Reshaping a minibinder against a family 5 glycosyl hydrolase

The starting design is a 92-residue minibinder that lays its second and third helices across strands of its target, a family 5 glycosyl hydrolase from unclassified Alphaproteobacteria. All structures and binding effects here come from computer models, not measurements.

Target sequence: MVTNGVTLQGLDKQTARVFIIDAAIGQSIEFGNLKIIVRHCEKAPLADRQESMAFLTITEEKSKGSPENLFAGWMFASSPALSALDHPIYDVWVKECKTIKSP

Starting binder: SEEEREVIDSLLEFASRRHGPARVVRTWETEDGSAILIETADGRLFTALVGFYLAMRRLAERLERSGDQRLVEEGEAAKRQIRRAMRELFRQ

In silico complex, binder last:
Amino acid sequence: MVTNGVTLQGLDKQTARVFIIDAAIGQSIEFGNLKIIVRHCEKAPLADRQESMAFLTITEEKSKGSPENLFAGWMFASSPALSALDHPIYDVWVKECKTIKSP
Amino acid sequence: SEEEREVIDSLLEFASRRHGPARVVRTWETEDGSAILIETADGRLFTALVGFYLAMRRLAERLERSGDQRLVEEGEAAKRQIRRAMRELFRQ
């Protein structure tokens, strides 16, 4: 089932703080100096549960120079280590694909 | 199942190329599907979650059949990630 929203989790490794990030598909998300866009999110059966799978891009905005692409691909909620972001300060992973209702 | 066997065979082939002949020495079920313990001839042990590879394979195949070029490209990305995941698993 394709969804219109997503929940991500972000980690600030310097403070060990975890943040919950809710967004619409296609929404530009800022987490620290990272820009995150989830382009596709869907739920599918895996064994006896539902898996959330998201295709997303993550870029690092810098005060000088061009933004750097850090990640472009799929993340599975059950396997965050497979797609771990290689960044010294931040980590980001998919928690759940979800349906967002209109405000 | 036949899909699970194909995934397991791929994992064993990858392991064998890096560490010598490989075999499954244990299988068990998890919330995320079947898991296997692989032993290679050089004495190393690797745990693989078969369900993850199976789910990625199914996703890639469905997206590649979609007829939508953007979804086909997302499916191709899933296939590349499967290969990267196997390389990372058996690098250690």
């Amino acid at each position: 089932m394709v969804t219109n929203g997503v929940t991500l989790q972000g980690l600030d490794k310097q403070t060990a703080r975890v943040f919950i990030i809710d967004a619409a598909i296609g929404q530009s998300i800022e987490f620290g100096n990272l820009k995150i866009i989830v382009r596709h999110c869907e739920k599918a059966p895996l064994a006896d549960r539902q898996e959330s799978m998201a295709f997303l891009t993550i870029t690092e905005e810098k005060s000088k120079g061009s933004p750097e692409n850090l990640f472009a691909g799929w993340m599975f909620a059950s396997s965050p280590a497979l797609s771990a972001l290689d960044h010294p300060i931040y980590d980001v992973w998919v928690k759940e694909c979800k349906t967002i209702k209109s405000p | 199942s036949e899909e699970e066997r194909e995934v397991i065979d791929s994992l064993l082939e990858f392991a064998s190329r890096r560490h010598g002949p490989a075999r499954v020495v244990r299988t068990w079920e998890t919330e995320d599907g079947s898991a296997i313990l692989i032993e290679t001839a050089d004495g190393r042990l690797f745990t693989a979650l078969v369900g993850f590879y199976l789910a990625m394979r199914r996703l890639a195949e469905r997206l590649e059949r979609s007829g939508d070029q953007r979804l086909v490209e997302e499916g191709e990305a899933a296939k590349r990630q499967i290969r990267r995941a196997m390389r990372e698993l058996f690098r250690q």

The helices cover a hydrophobic patch formed by the target's Met53, Trp74 and Phe76, while salt bridges reach its Glu42 and Arg49. Each candidate is made from, and compared with, the best design so far, called the parent sequence.

The first candidate has phenylalanine in place of Leu49, which grazes target Ser79, and valine in place of Phe52, which rests on target Phe76 and Leu82. The predicted effect is negative. No reliable bound arrangement emerges, but valine may be too short to cover what the ring did.

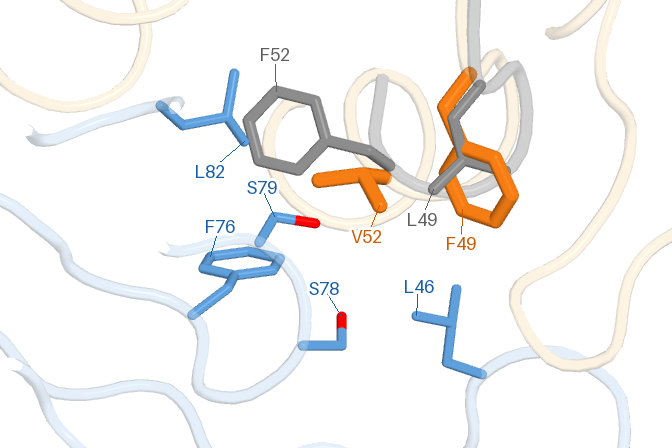
Valine for Phe52 and phenylalanine for Leu49 near target Phe76, Ser79 and Leu82, with old side chains gray, new ones orange and target residues blue. These views use one predicted model apiece and draw its polar contacts as dashes; only those that persist from model to model count as bonds in the text.

Next come asparagine in place of Asp32 and valine in place of Arg62, the salt-bridge partners of target Arg49 and Glu42 respectively. This candidate scores far below the parent. Its position on the target is uncertain, plausibly because both charge pairs are gone.

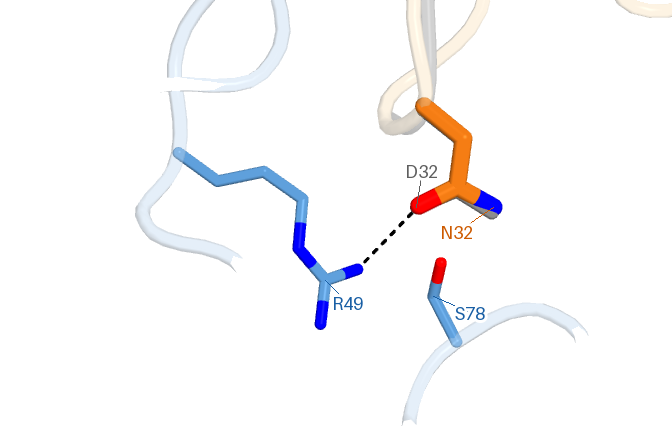
Asparagine for Asp32, beside target Arg49 and Ser78.

The third candidate puts tyrosine in place of Phe52, over target Phe76 and Leu82, and methionine in place of Glu74, which hydrogen-bonds to target His40 and lies against Phe55 and Trp74. Predicted affinity is higher, and this becomes the parent sequence. Tyr52 stays on target Phe76, while Met74 keeps a backbone hydrogen bond to target Trp74 and spreads over Arg39, His40, Phe55 and Trp74. A flexible, uncharged chain may suit these rings better than a carboxylate, though either mutation could be responsible.

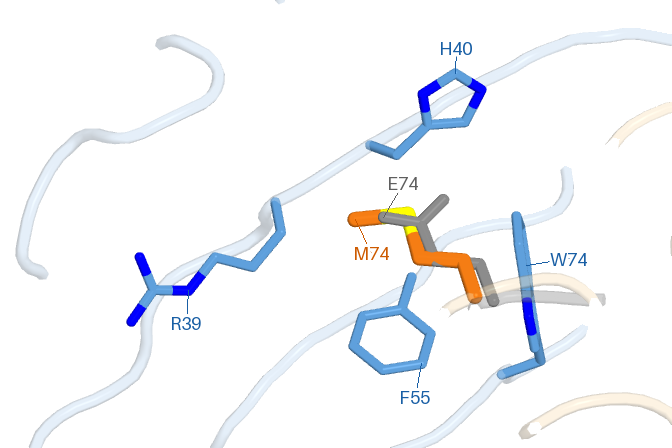
Methionine for Glu74, among target Arg39, His40, Phe55 and Trp74.

Binder Leu59 touches target Trp74, and Arg62 pairs with target Glu42. With tyrosine in place of Leu59 and lysine in place of Arg62, the design is expected to be a much weaker binder. It cannot be placed with confidence. Tyrosine may crowd the interface, or lysine may miss arginine's geometry despite sharing its charge.

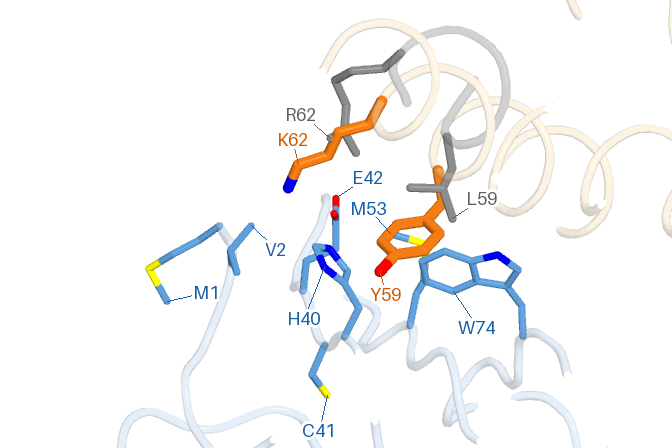
Tyrosine for Leu59 and lysine for Arg62, overlaid on the parent's pose near target Glu42, Met53 and Trp74.

Another candidate takes methionine in place of Tyr52, which contacts target Phe76, and aspartate in place of Leu63, which contacts target Trp74. It is far inferior by the score and has no dependable pose. Burying a charge against tryptophan is probably costly, as may be losing the ring at 52.

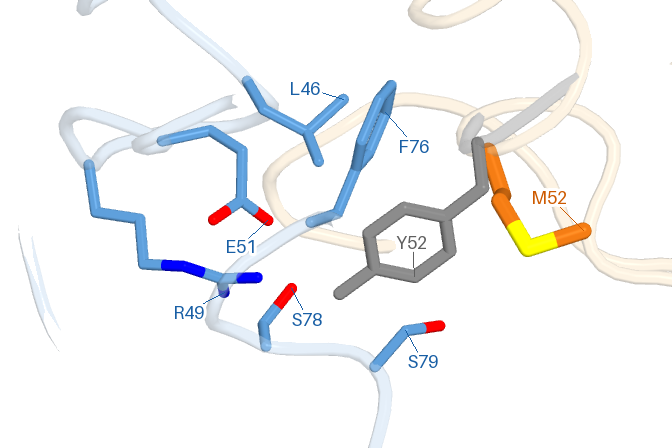
Methionine for Tyr52, overlaid on the parent's pose near target Leu46, Phe76 and Ser78.

Valine in place of Leu59 and methionine in place of Arg62 again alter the partners of target Trp74 and Glu42. The predicted effect is strongly negative, and the binding mode is unresolved. Three different replacements for Arg62 have now accompanied large losses, suggesting that its salt bridge matters, although none came alone.

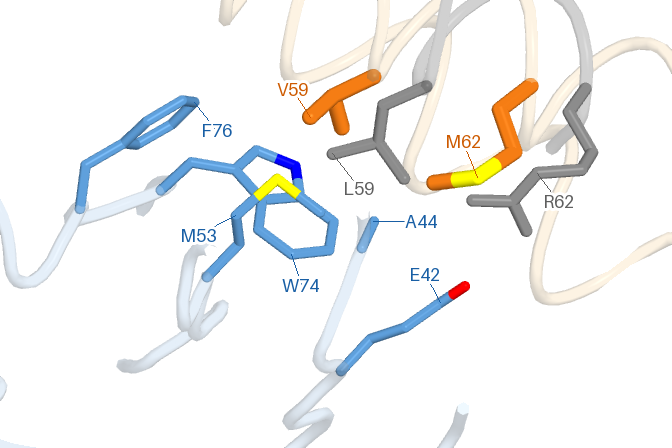
Valine for Leu59 and methionine for Arg62, near target Glu42, Met53 and Trp74.

The seventh candidate has leucine in place of Glu31, which brushes target Arg49, and leucine in place of Met74, which spans target Arg39, His40, Phe55 and Trp74. Predicted affinity is much lower. Leu31 makes only glancing contact, and Leu74 no longer packs against target Arg39 or Trp74, though Leu59 gains target Glu42. Branched leucine may lack methionine's reach.

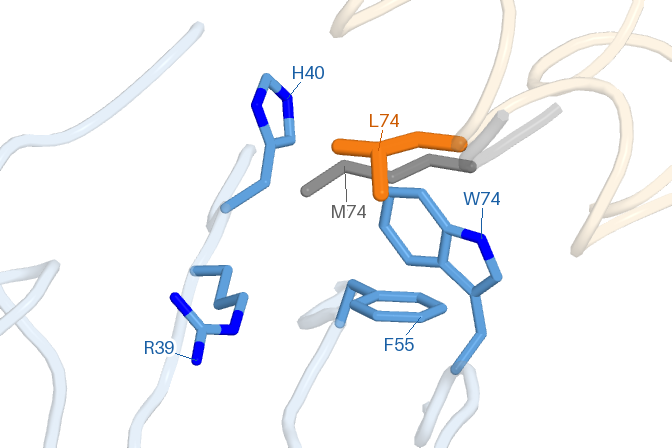
Leucine for Met74, with target Arg39, His40, Phe55 and Trp74.

Then comes tyrosine in place of Asp32, the partner of target Arg49, with leucine in place of Ala55, which sits on target Phe76. The pair scores above the parent and is carried forward. Tyr32 lies against target Arg49 and Ser78, while neighboring Glu31 takes over the salt bridge. Leu55 reaches target Leu46, Glu51, Met53 and Phe76. Together they appear to fill more space without sacrificing the charge pair.

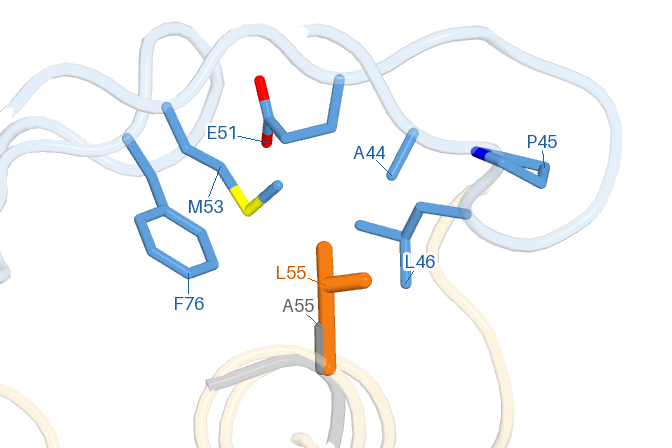
Leucine for Ala55, among target Leu46, Glu51, Met53 and Phe76.

Binder Tyr52 now touches target Leu46, Phe76, Ser78, Ser79 and Leu82, while Gln81 meets target Gly73 and hydrogen-bonds to the Trp74 backbone. With phenylalanine in place of Tyr52 and glutamate in place of Gln81, predicted affinity is far lower. Phe52 retains only target Phe76 and Leu82, Glu81 shifts to target Phe76 and Ser83, and Leu55 loses target Leu46 and Phe76. The missing hydroxyl and amide, both hydrogen-bond donors, may have helped seat the helices.

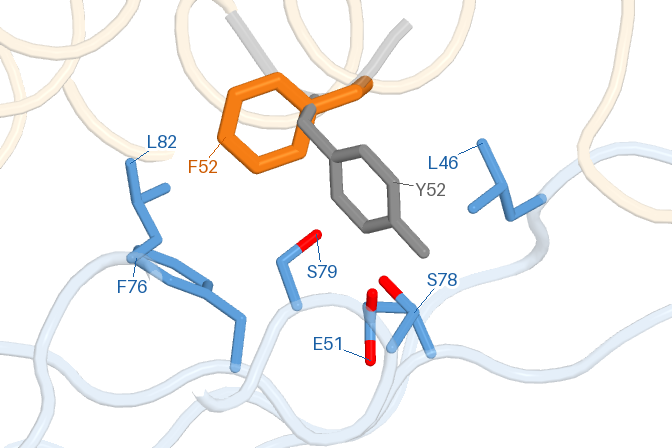
Phenylalanine for Tyr52, near target Phe76, Ser78 and Leu82.

The tenth candidate puts leucine in place of Tyr32, which rests on target Arg49 and Ser78, and valine in place of Leu59, which rests on target Met53 and Trp74. It scores about level with the parent, which stays. Leu32 hardly reaches the target, but Val59 adds target Glu42, so a loss and a gain may cancel.

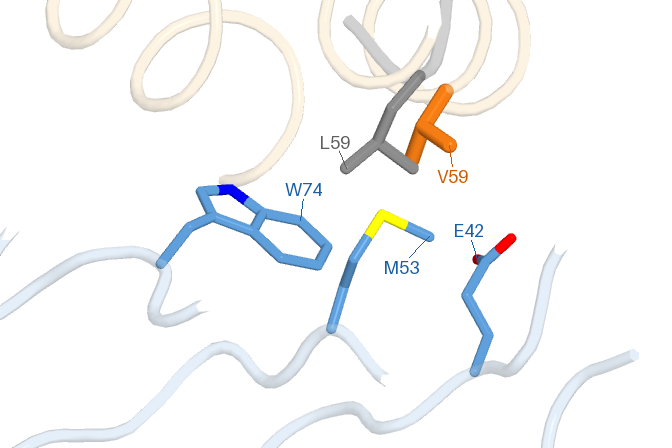
Valine for Leu59, beside target Glu42, Met53 and Trp74.

Asparagine in place of Tyr52 and leucine in place of Met74 change the residues covering the regions around target Phe76 and His40. A weaker binder is expected. Asn52 keeps target Phe76 and hydrogen-bonds to Ser78 but covers less surface, and Leu74 again misses target Arg39. Reduced packing is the likely cost.

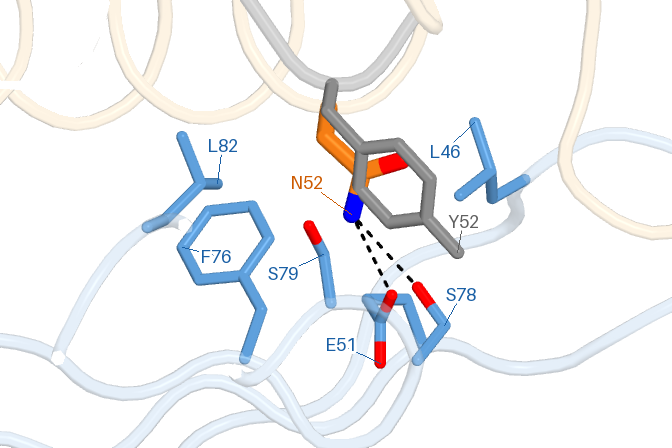
Asparagine for Tyr52, near target Leu46, Phe76 and Ser78.

The next candidate carries phenylalanine in place of Tyr32, against target Arg49 and Ser78, and methionine in place of Leu71, which skims target His40. The predicted effect is neutral, and neither is kept. Phe32 makes the same contacts, suggesting that the ring matters more than its hydroxyl. Met71 settles against target His40 without evident benefit.

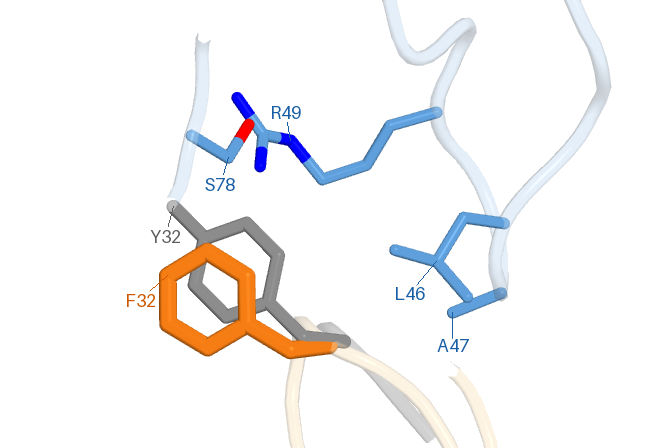
Phenylalanine for Tyr32, beside target Arg49 and Ser78.

In the same binder loop, glutamine goes in place of Glu31, which pairs with target Arg49, and isoleucine in place of Gly33, which just reaches target Ala47. The result is inferior by the score. Ile33 finds target Leu46, but the salt bridge disappears and Tyr32 leaves target Ser78. Lost charge or lost loop flexibility could explain it.

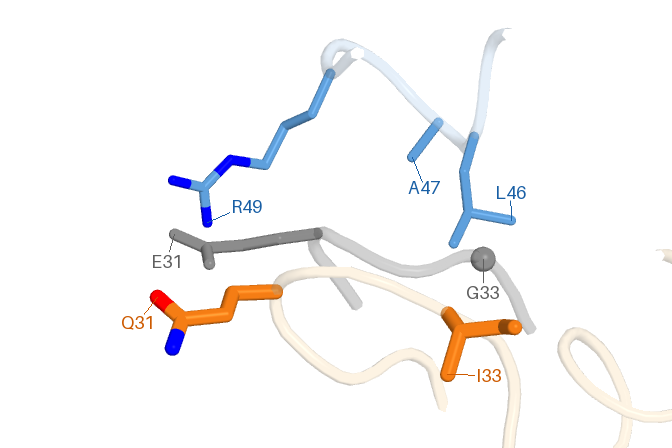
Glutamine for Glu31 and isoleucine for Gly33, near target Leu46, Ala47 and Arg49.

Valine in place of Leu59, over target Met53 and Trp74, now comes with glycine in place of Ala78, which lightly touches target Trp74. The predicted effect is positive, and both enter the parent sequence. Val59 meets target Glu42 and Met53, while Gly78 remains marginal. Binder Met56 gains target Met53 and Trp74, and Tyr52 hydrogen-bonds to target Ser78, though Met74 stops packing against target Trp74. Smaller side chains may let the helices settle more favorably.

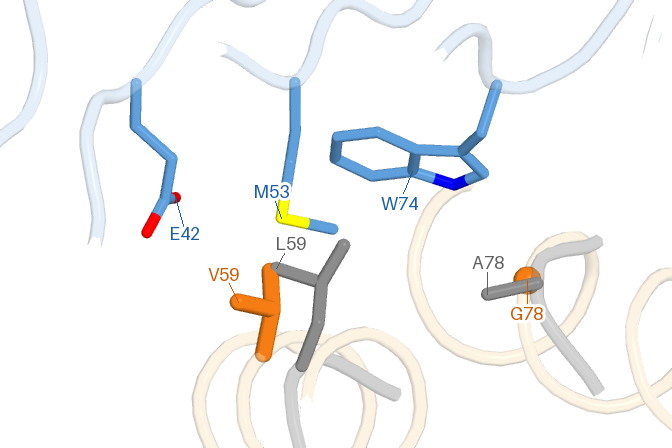
Valine for Leu59 and glycine for Ala78, with target Glu42, Met53 and Trp74.

Isoleucine in place of Val7, which has no steady target contact, is paired with leucine in place of Met56, which covers target Met53, Trp74 and Phe76. Predicted affinity is essentially unchanged, so the parent stands. Ile7 remains uninvolved, while Leu56 keeps those contacts and adds target Leu82. Either hydrophobic chain seems to serve.

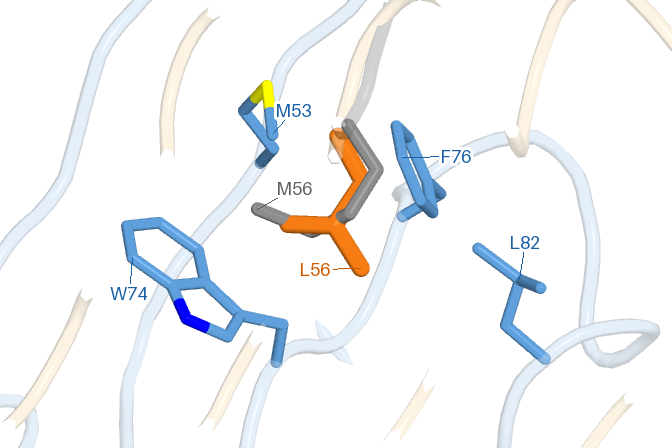
Leucine for Met56, among target Met53, Trp74, Phe76 and Leu82.

A further candidate has proline in place of Glu31, the partner of target Arg49, and lysine in place of Leu49, which makes no lasting target contact. It scores far below the parent. Pro31 offers target Arg49 only a backbone hydrogen bond, and Lys49 stays off the interface. Binder Tyr52 and Gln81 lose hydrogen bonds to target Ser78 and Ser83. Beyond the lost salt bridge, either mutation might disturb the binder's own structure.

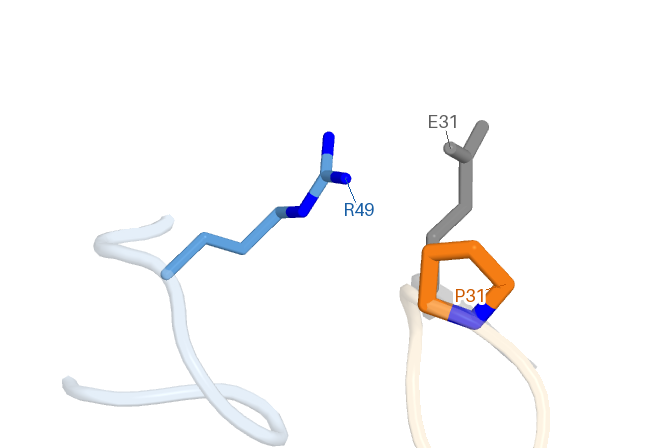
Proline for Glu31, beside target Arg49.

The best design overall therefore carries Tyr32, Tyr52, Leu55, Val59, Met74 and Gly78. Its interface is modelled with confidence, and its predicted affinity is far higher than that of the start.

Final binder: SEEEREVIDSLLEFASRRHGPARVVRTWETEYGSAILIETADGRLFTALVGYYLLMRRVAERLERSGDQRLVEMGEAGKRQIRRAMRELFRQ

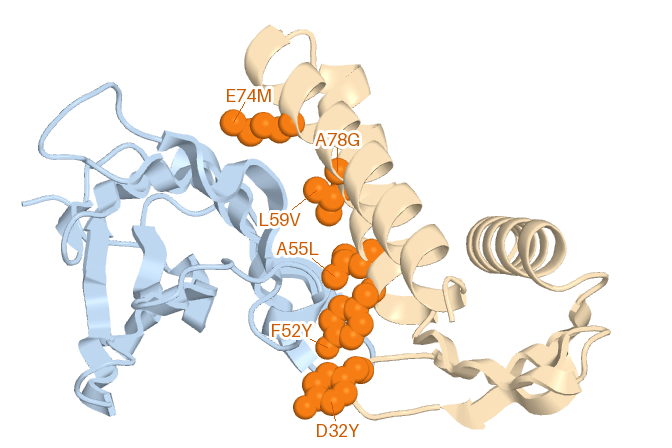
The final complex, with the target pale blue, the binder pale orange and mutated side chains as orange spheres.

For this target, the predictions favor hydrophobic cover over its Met53, Trp74 and Phe76, supplied by binder Leu55, methionine or leucine at 56, a modest aliphatic chain at 59, and Leu63. They also favor tyrosine at 52, touching target Phe76 and Ser78, and a long, flexible methionine at 74, reaching target Arg39, His40 and Phe55. Around this core, they favor binder Glu31 and an aromatic ring at 32 against target Arg49, binder Arg62 opposite target Glu42, and binder Gln81 bonding to the target's Trp74 backbone.

Because mutations came in pairs, these individual preferences are inferences. The predictions argue against removing those polar anchors, losing the ring at 52, using leucine at 74, or putting a bulky ring at 59 or a charge at 63.